Substitutions in a minibinder against an At2g35280-like TPR protein

The target was an At2g35280-like TPR domain-containing protein from Brassiceae.

Target sequence: MSSINPKQSIMQTLEAMPEDMRLLIVSKVGQNSPVDYFNTVLTCRSLSFRPDNPSVAKDLNLSPFVKKPVLSNQYESLMDAYLKADNIDAHFVKGMIQFFQSQNQVLGLHHIHIASKSGHLQGRYIFGVLLMAIGETDKGIKIINDLTEEKGISLVED

Starting binder sequence: MSRAELEFMRKTGILLGRLQRGEFDLNDPEDRQELYDSLMDALNAAVEAYEEHQEEKRREREEEEQ

Structure prediction before any mutation:
Amino acid sequence: MSSINPKQSIMQTLEAMPEDMRLLIVSKVGQNSPVDYFNTVLTCRSLSFRPDNPSVAKDLNLSPFVKKPVLSNQYESLMDAYLKADNIDAHFVKGMIQFFQSQNQVLGLHHIHIASKSGHLQGRYIFGVLLMAIGETDKGIKIINDLTEEKGISLVED
Amino acid sequence: MSRAELEFMRKTGILLGRLQRGEFDLNDPEDRQELYDSLMDALNAAVEAYEEHQEEKRREREEEEQ
């Protein structure tokens, strides 16, 4: 069978990592810079993810785009793949682009609502704010008050 | 209370007040941009507060493991 183990390289060691560890590494790289995230993915084959792999696309941490949704405009086909995989961050990003950039309030709120119902804390906050912006003031205020009450003052889990 | 949490509360309170007074016309591109910027500014303060909280938990865990 395999008669000789090749010399290990740093890239071969990374490729041997479990998928969840590789995802963690990629997520940490991309937290501050979406450009660095995608450059890292394109440069290292063991860290690259394909749009047709639903388990990877669904769970990929898209926090760089959550922090700055307009950056997703440079990666539309990838974002569409993440959305088809029902990635929660992708629903949030799609909702923001549709509401603010495309001026499709109905579709935008729909995607933000999906993110909110799926546990996306930023999605829940924004859903409340956007409801107020379209005139559903009492509903929006209740969502914001419930969110701040549940987390004390913080919008994130302890 | 952390500085980031205080900034989030302050920015959210200002934003909600402006929304209740109807100060954003969503048909006006400048008002849409201002709402977006204000919203993202408040969310970024919340993310900063979350990151500080996670660092505190990491330090507490390290102290417990001595």
């Amino acid at each position: 069978m395999s008669s000789i183990n090749p010399k290990q390289s740093i890239m071969q060691t990374l490729e041997a990592m479990p998928e969840d560890m590789r995802l963690l590494i990629v997520s940490k790289v991309g937290q501050n810079s979406p450009v660095d995230y995608f450059n890292t993915v394109l440069t290292c084959r063991s860290l690259s993810f394909r749009p047709d792999n639903p388990s990877v696309a669904k769970d990929l941490n898209l926090s760089p785009f959550v922090k700055k949704p307009v950056l997703s405009n440079q990666y539309e086909s990838l974002m569409d793949a993440y959305l088809k995989a029902d990635n929660i961050d992708a629903h949030f990003v799609k909702g923001m682009i549709q509401f603010f950039q495309s001026q499709n309030q109905v579709l935008g709120l729909h995607h933000i609502h999906i993110a909110s119902k799926s546990g996306h804390l930023q999605g829940r906050y924004i859903f409340g704010v956007l409801l107020m912006a379209i005139g559903e003031t009492d509903k929006g205020i209740k969502i914001i008050n419930d969110l701040t009450e549940e987390k004390g003052i913080s919008l994130v889990e302890d | 209370m952390s500085r980031a949490e205080l900034e989030f509360m302050r920015k959210t309170g200002i934003l909600l007040g402006r929304l209740q007074r109807g100060e954003f016309d969503l048909n006006d591109p400048e008002d849409r941009q201002e709402l977006y910027d204000s919203l993202m500014d408040a969310l970024n303060a919340a993310v900063e507060a979350y990151e500080e909280h996670q660092e505190e938990k990491r330090r507490e865990r390290e102290e417990e493991e001595q």

None of these binders was made or assayed, so every structure and outcome below is a computed prediction.

Round 1. The substitution p.Met9Gln, in the binder's first helix, was predicted to be tolerated. Methionine rested against target Ile153, and glutamine did the same. The two are similar in length, and the polar amide found no hydrogen-bond partner on the target here. The starting design remained the parent.

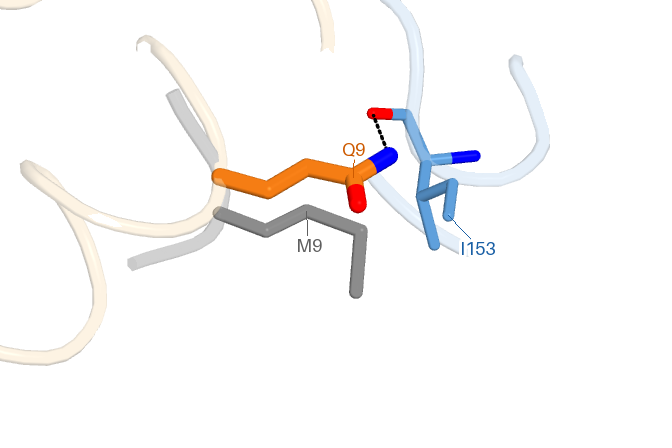
Binder p.Met9Gln beside target Ile153, with the old side chain in gray, the new one in orange and target residues in blue. The close-ups each come from a single predicted structure, whose polar contacts are dashed; some don't hold up in repeat predictions, and the text doesn't count them.

Round 2. With p.Leu35Gly, in the second helix, the modelled interface deteriorated sharply. Leucine had lain against target Phe100, whereas glycine made no stable contact. The binder shifted, gaining some contacts but losing others with target Lys67, Val129 and Ala133. Glycine both removes a hydrophobic side chain and tends to destabilize helices, and either effect could have contributed. It was discarded.

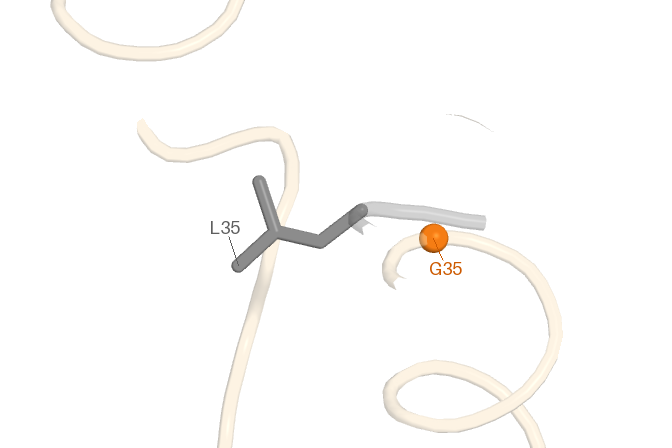
The p.Leu35Gly site, with the old binder laid onto the new pose and no target residue close enough to draw.

Round 3. Removing a hydroxyl from the second helix with p.Tyr50Phe was predicted to be harmless. Tyrosine had touched target Val156, while phenylalanine lay against Leu121 and Lys151. The ring changed neighbours without a net gain, suggesting that the hydroxyl mattered little. The parent stayed as it was.

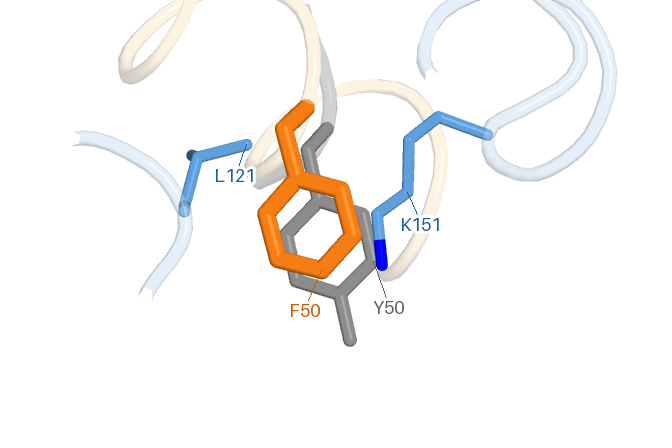
Binder p.Tyr50Phe with target Leu121 and Lys151, the old binder laid onto the new pose.

Round 4. In the loop between the binder's helices, p.Leu26Lys scored level with the parent. Leucine's hydrophobic contacts with target Phe99 and Ala133 gave way to a lysine contact with Gln105. Binder Phe24 took over at Ala133, which may have offset the loss. Leucine was retained.

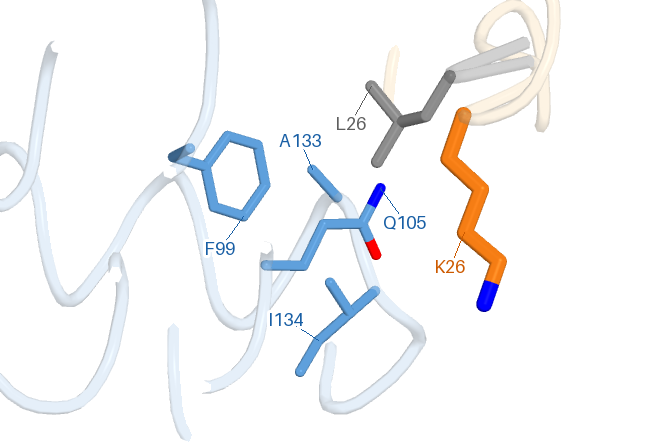
Binder p.Leu26Lys among target Phe99, Gln105, Ala133 and Ile134.

Round 5. The modelled interface was no better or worse for p.His53Ser, late in the second helix. Histidine had only grazed target Glu157, and the shorter serine had no lasting contact, so there was apparently little to lose. The substitution was not kept.

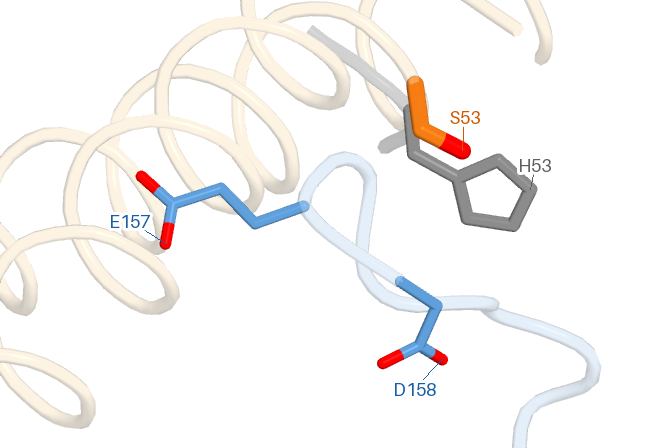
Binder p.His53Ser near target Glu157 and Asp158.

Round 6. The substitution p.Leu43Ser, midway along the second helix, was predicted to be advantageous. Leucine had sat against target Gln122, Tyr125 and Ile126. Serine kept these neighbours and added a hydrogen bond to Gln122. Binder Ala42 also reached Tyr125, Leu39 reached Leu130 and Phe8 reached Thr148, although Leu26 lost Ala133. A smaller side chain plausibly let the helix settle closer while offering the glutamine a polar partner. This design became the parent.

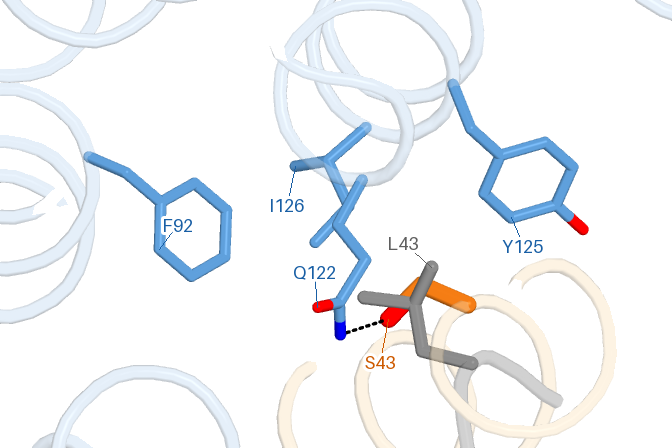
Binder p.Leu43Ser with target Phe92, Gln122, Tyr125 and Ile126.

Round 7. Early in the second helix, p.Arg32Leu scored about the same as the Ser43 parent. Arginine had touched target Gln103, and leucine met Phe100 instead. Trading a polar neighbour for an aromatic one seemed an even exchange, and arginine stayed.

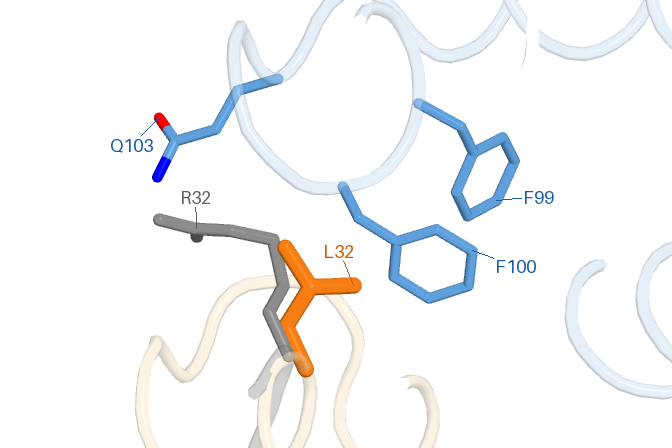
Binder p.Arg32Leu near target Phe99, Phe100 and Gln103.

Round 8. One helical turn further on, p.Tyr36Leu was predicted to be tolerated. Tyrosine had covered target Met96 and Phe100, while leucine held only Phe100. An aliphatic side chain appeared sufficient on this hydrophobic patch, but it offered no advantage and was not adopted.

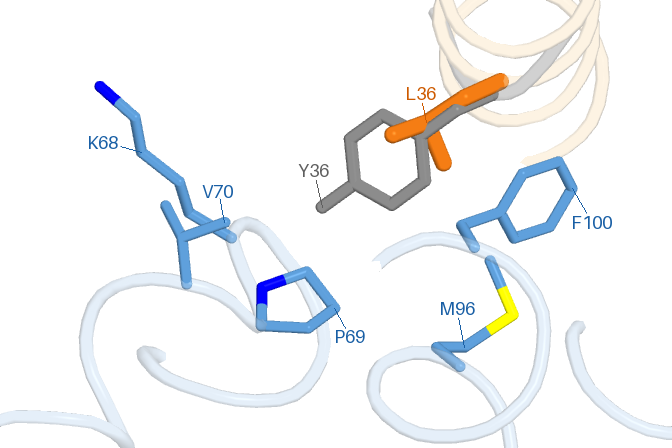
Binder p.Tyr36Leu with target Lys68, Pro69, Val70, Met96 and Phe100.

Round 9. Enlarging the same residue with p.Tyr36Trp left the modelled interface about as good as before. The indole kept target Met96 and Phe100 and extended to Pro69 and Val70, while binder Glu5 lost Ile153. Leucine, tyrosine and tryptophan all touched Phe100 and fared alike, so the extra coverage seemed to add little. Tyrosine remained.

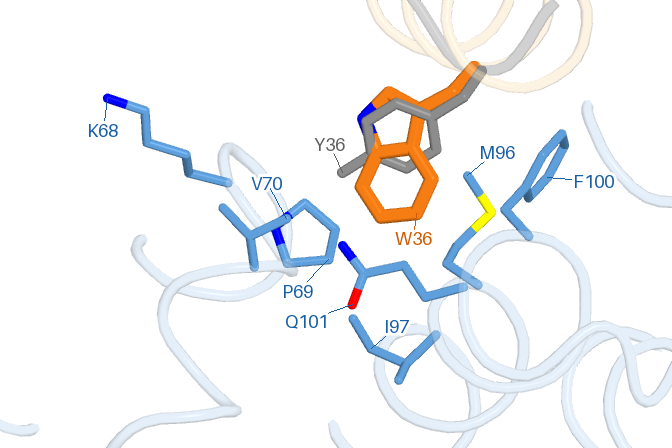
Binder p.Tyr36Trp with target Lys68, Pro69, Val70, Met96, Ile97, Phe100 and Gln101.

Round 10. Tried again, now alongside Ser43, p.Met9Gln scored above the parent. Methionine had no stable target contact in this background. Glutamine lay along target Leu155, Val156 and Glu157 and hydrogen-bonded to the Val156 backbone. Binder Glu5 also gained a hydrogen bond to the Ser154 backbone, and Phe8 met Leu155. Loops often leave backbone groups free for an amide to pair with, and Ser43 may have positioned the binder to allow a pairing absent in round 1. The design with Gln9 and Ser43 became the parent.

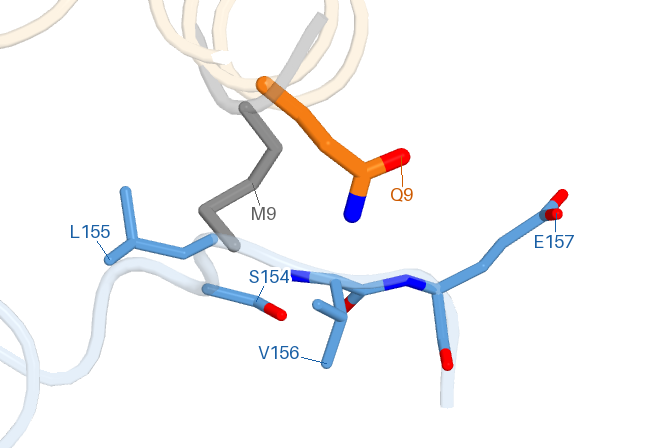
Binder p.Met9Gln beside target Ser154, Leu155, Val156 and Glu157.

Round 11. Lengthening an amide in the second helix with p.Asn44Gln was predicted to be harmless. Asparagine had hydrogen-bonded to target Gln122, whereas glutamine merely brushed it and Lys67. That bond seemed dispensable, although new contacts elsewhere, including binder Val47 with target Leu121, may have compensated. The parent was unchanged.

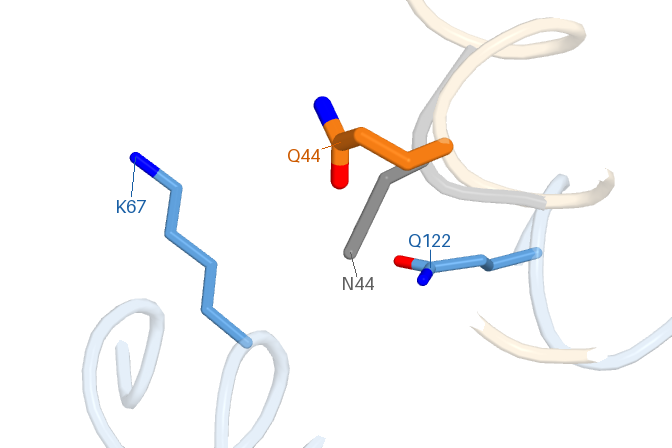
Binder p.Asn44Gln near target Lys67 and Gln122.

Round 12. Also in the second helix, p.Ala46Phe scored on a par with the parent. Alanine had scarcely reached target Leu121 and Ile153, while phenylalanine nestled against both and against Leu147. There was evidently room for a ring, but the contacts did not explain why this added hydrophobic surface brought no gain. Alanine was kept.

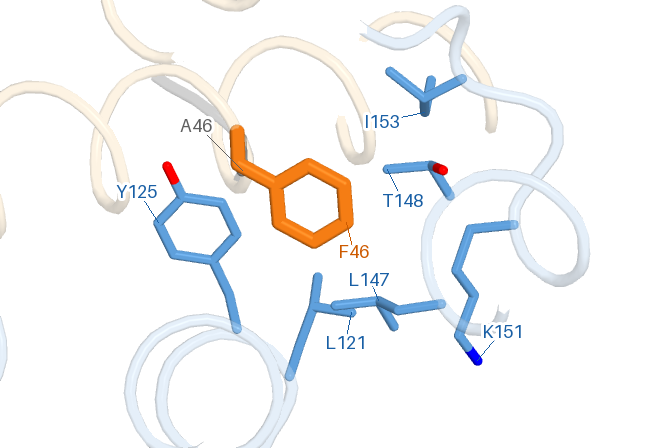
Binder p.Ala46Phe with target Leu121, Tyr125, Leu147, Thr148, Lys151 and Ile153.

Round 13. The substitution p.Ser43Tyr was predicted to be severely damaging. Tyrosine still touched target Gln122 and Ile126, but lost serine's hydrogen bond to Gln122 and its contact with Tyr125. The hydrogen bonds from binder Asn44 to Gln122 and from Glu5 to the Ser154 backbone also disappeared. The ring was probably too bulky for this site and disturbed the fit around it. Serine stayed.

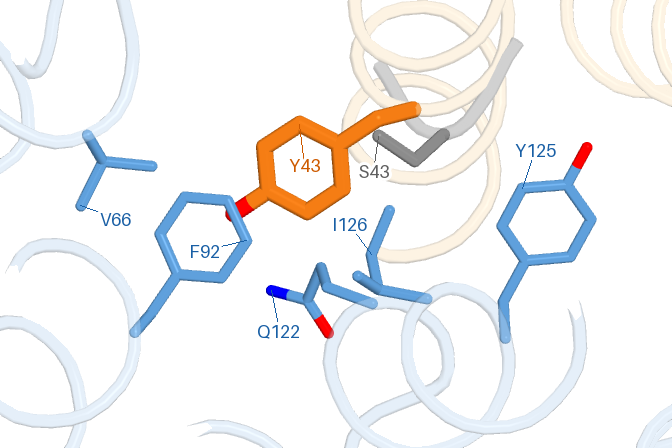
Binder p.Ser43Tyr with target Val66, Phe92, Gln122, Tyr125 and Ile126.

Round 14. In the first helix, p.Thr12Val scored far below the parent. Threonine had hydrogen-bonded to target Tyr125 and rested against both it and Leu155. Valine kept only Leu155, and binder Phe8 and Leu15 lost Thr148 and Val129, respectively. Valine is nearly threonine's shape, with a methyl in place of the hydroxyl, so the missing hydrogen bond was the likeliest cause. The substitution was rejected.

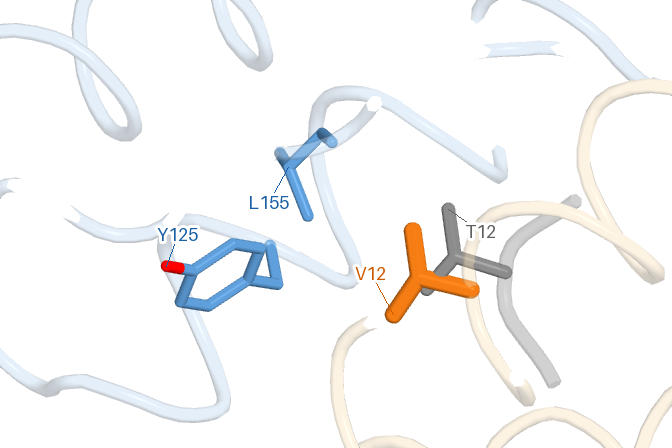
Binder p.Thr12Val beside target Tyr125 and Leu155.

Round 15. At the same position, p.Thr12Asn was predicted to be tolerated. Asparagine gave up target Leu155 but preserved both the contact and the hydrogen bond with Tyr125. Together with the valine result, this suggested that a polar partner for the tyrosine mattered more than matching threonine's shape. With no gain, the parent kept threonine.

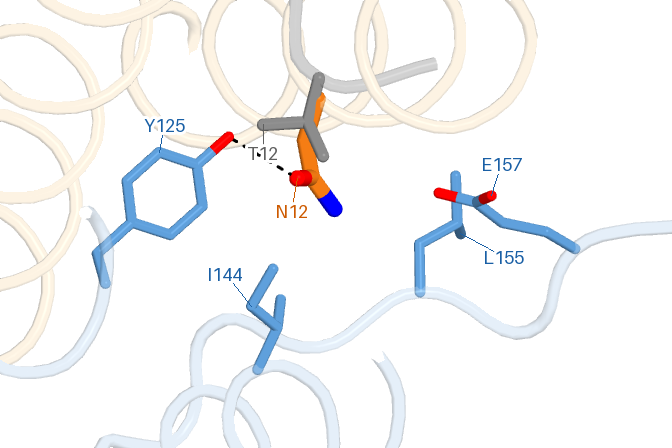
Binder p.Thr12Asn with target Tyr125, Ile144, Leu155 and Glu157.

Round 16. The modelled interface deteriorated with p.Ser43Lys. Lysine retained serine's neighbours and a hydrogen bond to target Gln122, while also reaching Phe92 and bonding to the Val66 backbone. However, binder Tyr36, Leu39 and Met40 lost Val70, Leu130 and Lys67, respectively. Bonding to Gln122 was therefore not enough. Since leucine, tyrosine and lysine all fared worse than serine, small size was probably what this site rewarded. Lysine was discarded.

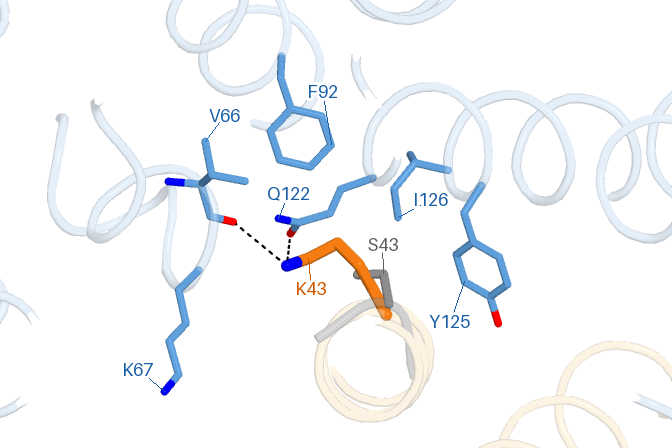
Binder p.Ser43Lys with target Val66, Lys67, Phe92, Gln122, Tyr125 and Ile126.

Round 17. Back in the earlier part of the second helix, p.Leu35Phe was predicted to be harmless. Phenylalanine kept leucine's contact with target Phe100 and spread onto Val129, Leu130 and Ala133, while binder Tyr36 lost Val70 and Met40 lost Lys67 and Pro69. Set against the glycine result, this implied that the position needed a substantial hydrophobic side chain but gained nothing from exceeding leucine, which was retained.

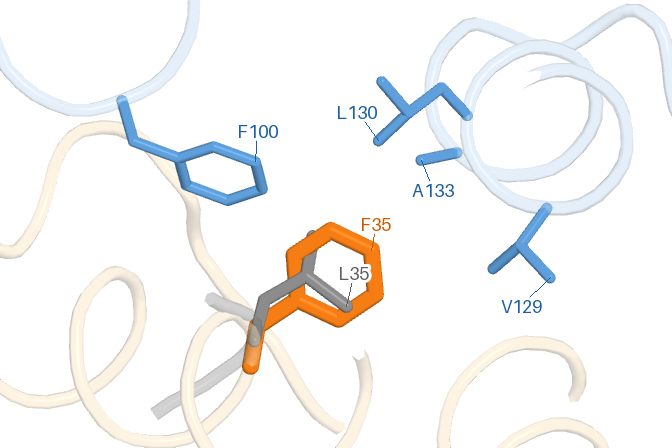
Binder p.Leu35Phe with target Phe100, Val129, Leu130 and Ala133.

Round 18. The substitution p.Gln9Leu was predicted to be harmful. Leucine touched target Ile153 and Leu155 but left Val156 and Glu157, and its side chain could not make glutamine's backbone hydrogen bond. Binder Glu5 also lost its bond to Ser154. As with methionine in the Ser43 background, a nonpolar residue seemed less able to hold this loop. Glutamine stayed.

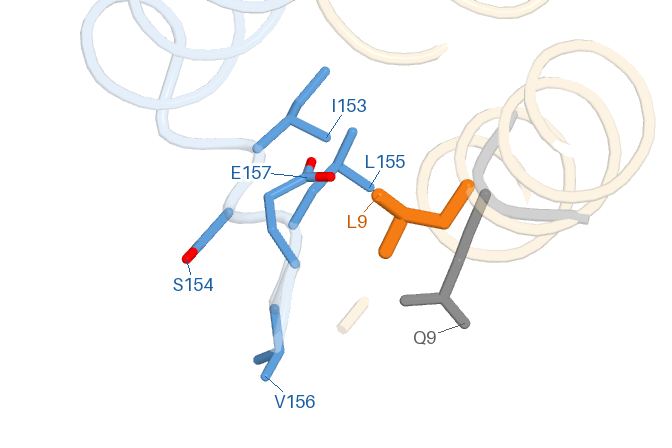
Binder p.Gln9Leu beside target Ile153, Ser154, Leu155, Val156 and Glu157.

Round 19. At the binder's N-terminus, p.Met1Ser made no appreciable difference to the modelled interface. Methionine had only skimmed target Glu157, and serine formed no persistent contact, as might be expected at a flexible chain end. It was not carried forward.

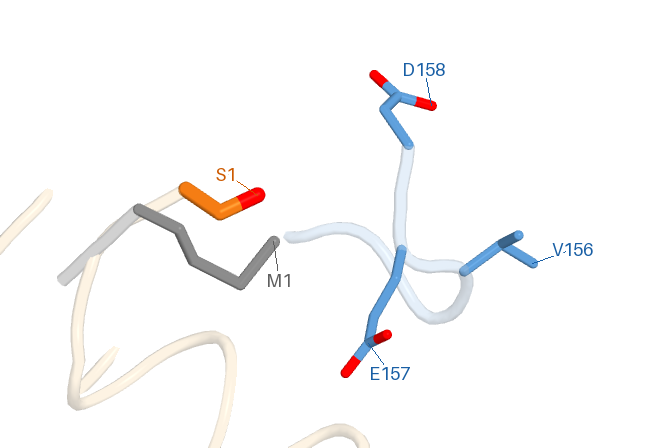
Binder p.Met1Ser near target Val156, Glu157 and Asp158.

The best design overall was the one from round 10, carrying p.Leu43Ser and p.Met9Gln. It scored far above the starting binder, and its interface was predicted with confidence.

Final binder sequence: MSRAELEFQRKTGILLGRLQRGEFDLNDPEDRQELYDSLMDASNAAVEAYEEHQEEKRREREEEEQ

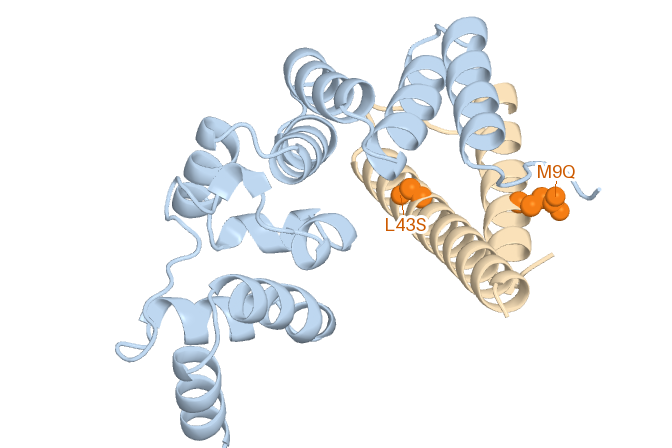
The final complex, with the target in pale blue, the binder in pale orange and the side chains that differ from the start as orange spheres.

The predictions favored a binder that combined hydrophobic cover with a few well-placed polar groups. Binder Leu35, Tyr36 and Leu39 gathered around target Phe100, with Leu39 also reaching Ile126, Val129 and Leu130. Position 35 was served by leucine or phenylalanine, and position 36 by leucine, tyrosine or tryptophan. Binder Phe8, Leu15, Leu16 and Leu19 supplied further hydrophobic contacts, although they, like Leu39, were never varied.

The favored polar groups were a hydrogen-bonding side chain at binder position 12, threonine or asparagine, for target Tyr125; a small serine at 43 for target Gln122; and, with Ser43 present, glutamine at 9 for the backbone of target Val156. Binder positions 1, 26, 32, 44, 46, 50 and 53 each accepted the one substitution tried, and simply adding bulk at 35, 36 or 46 brought no predicted benefit. The choices to avoid, according to the models, were glycine at 35, large side chains at 43, and nonpolar replacements that removed the hydrogen bonds at 9 or 12.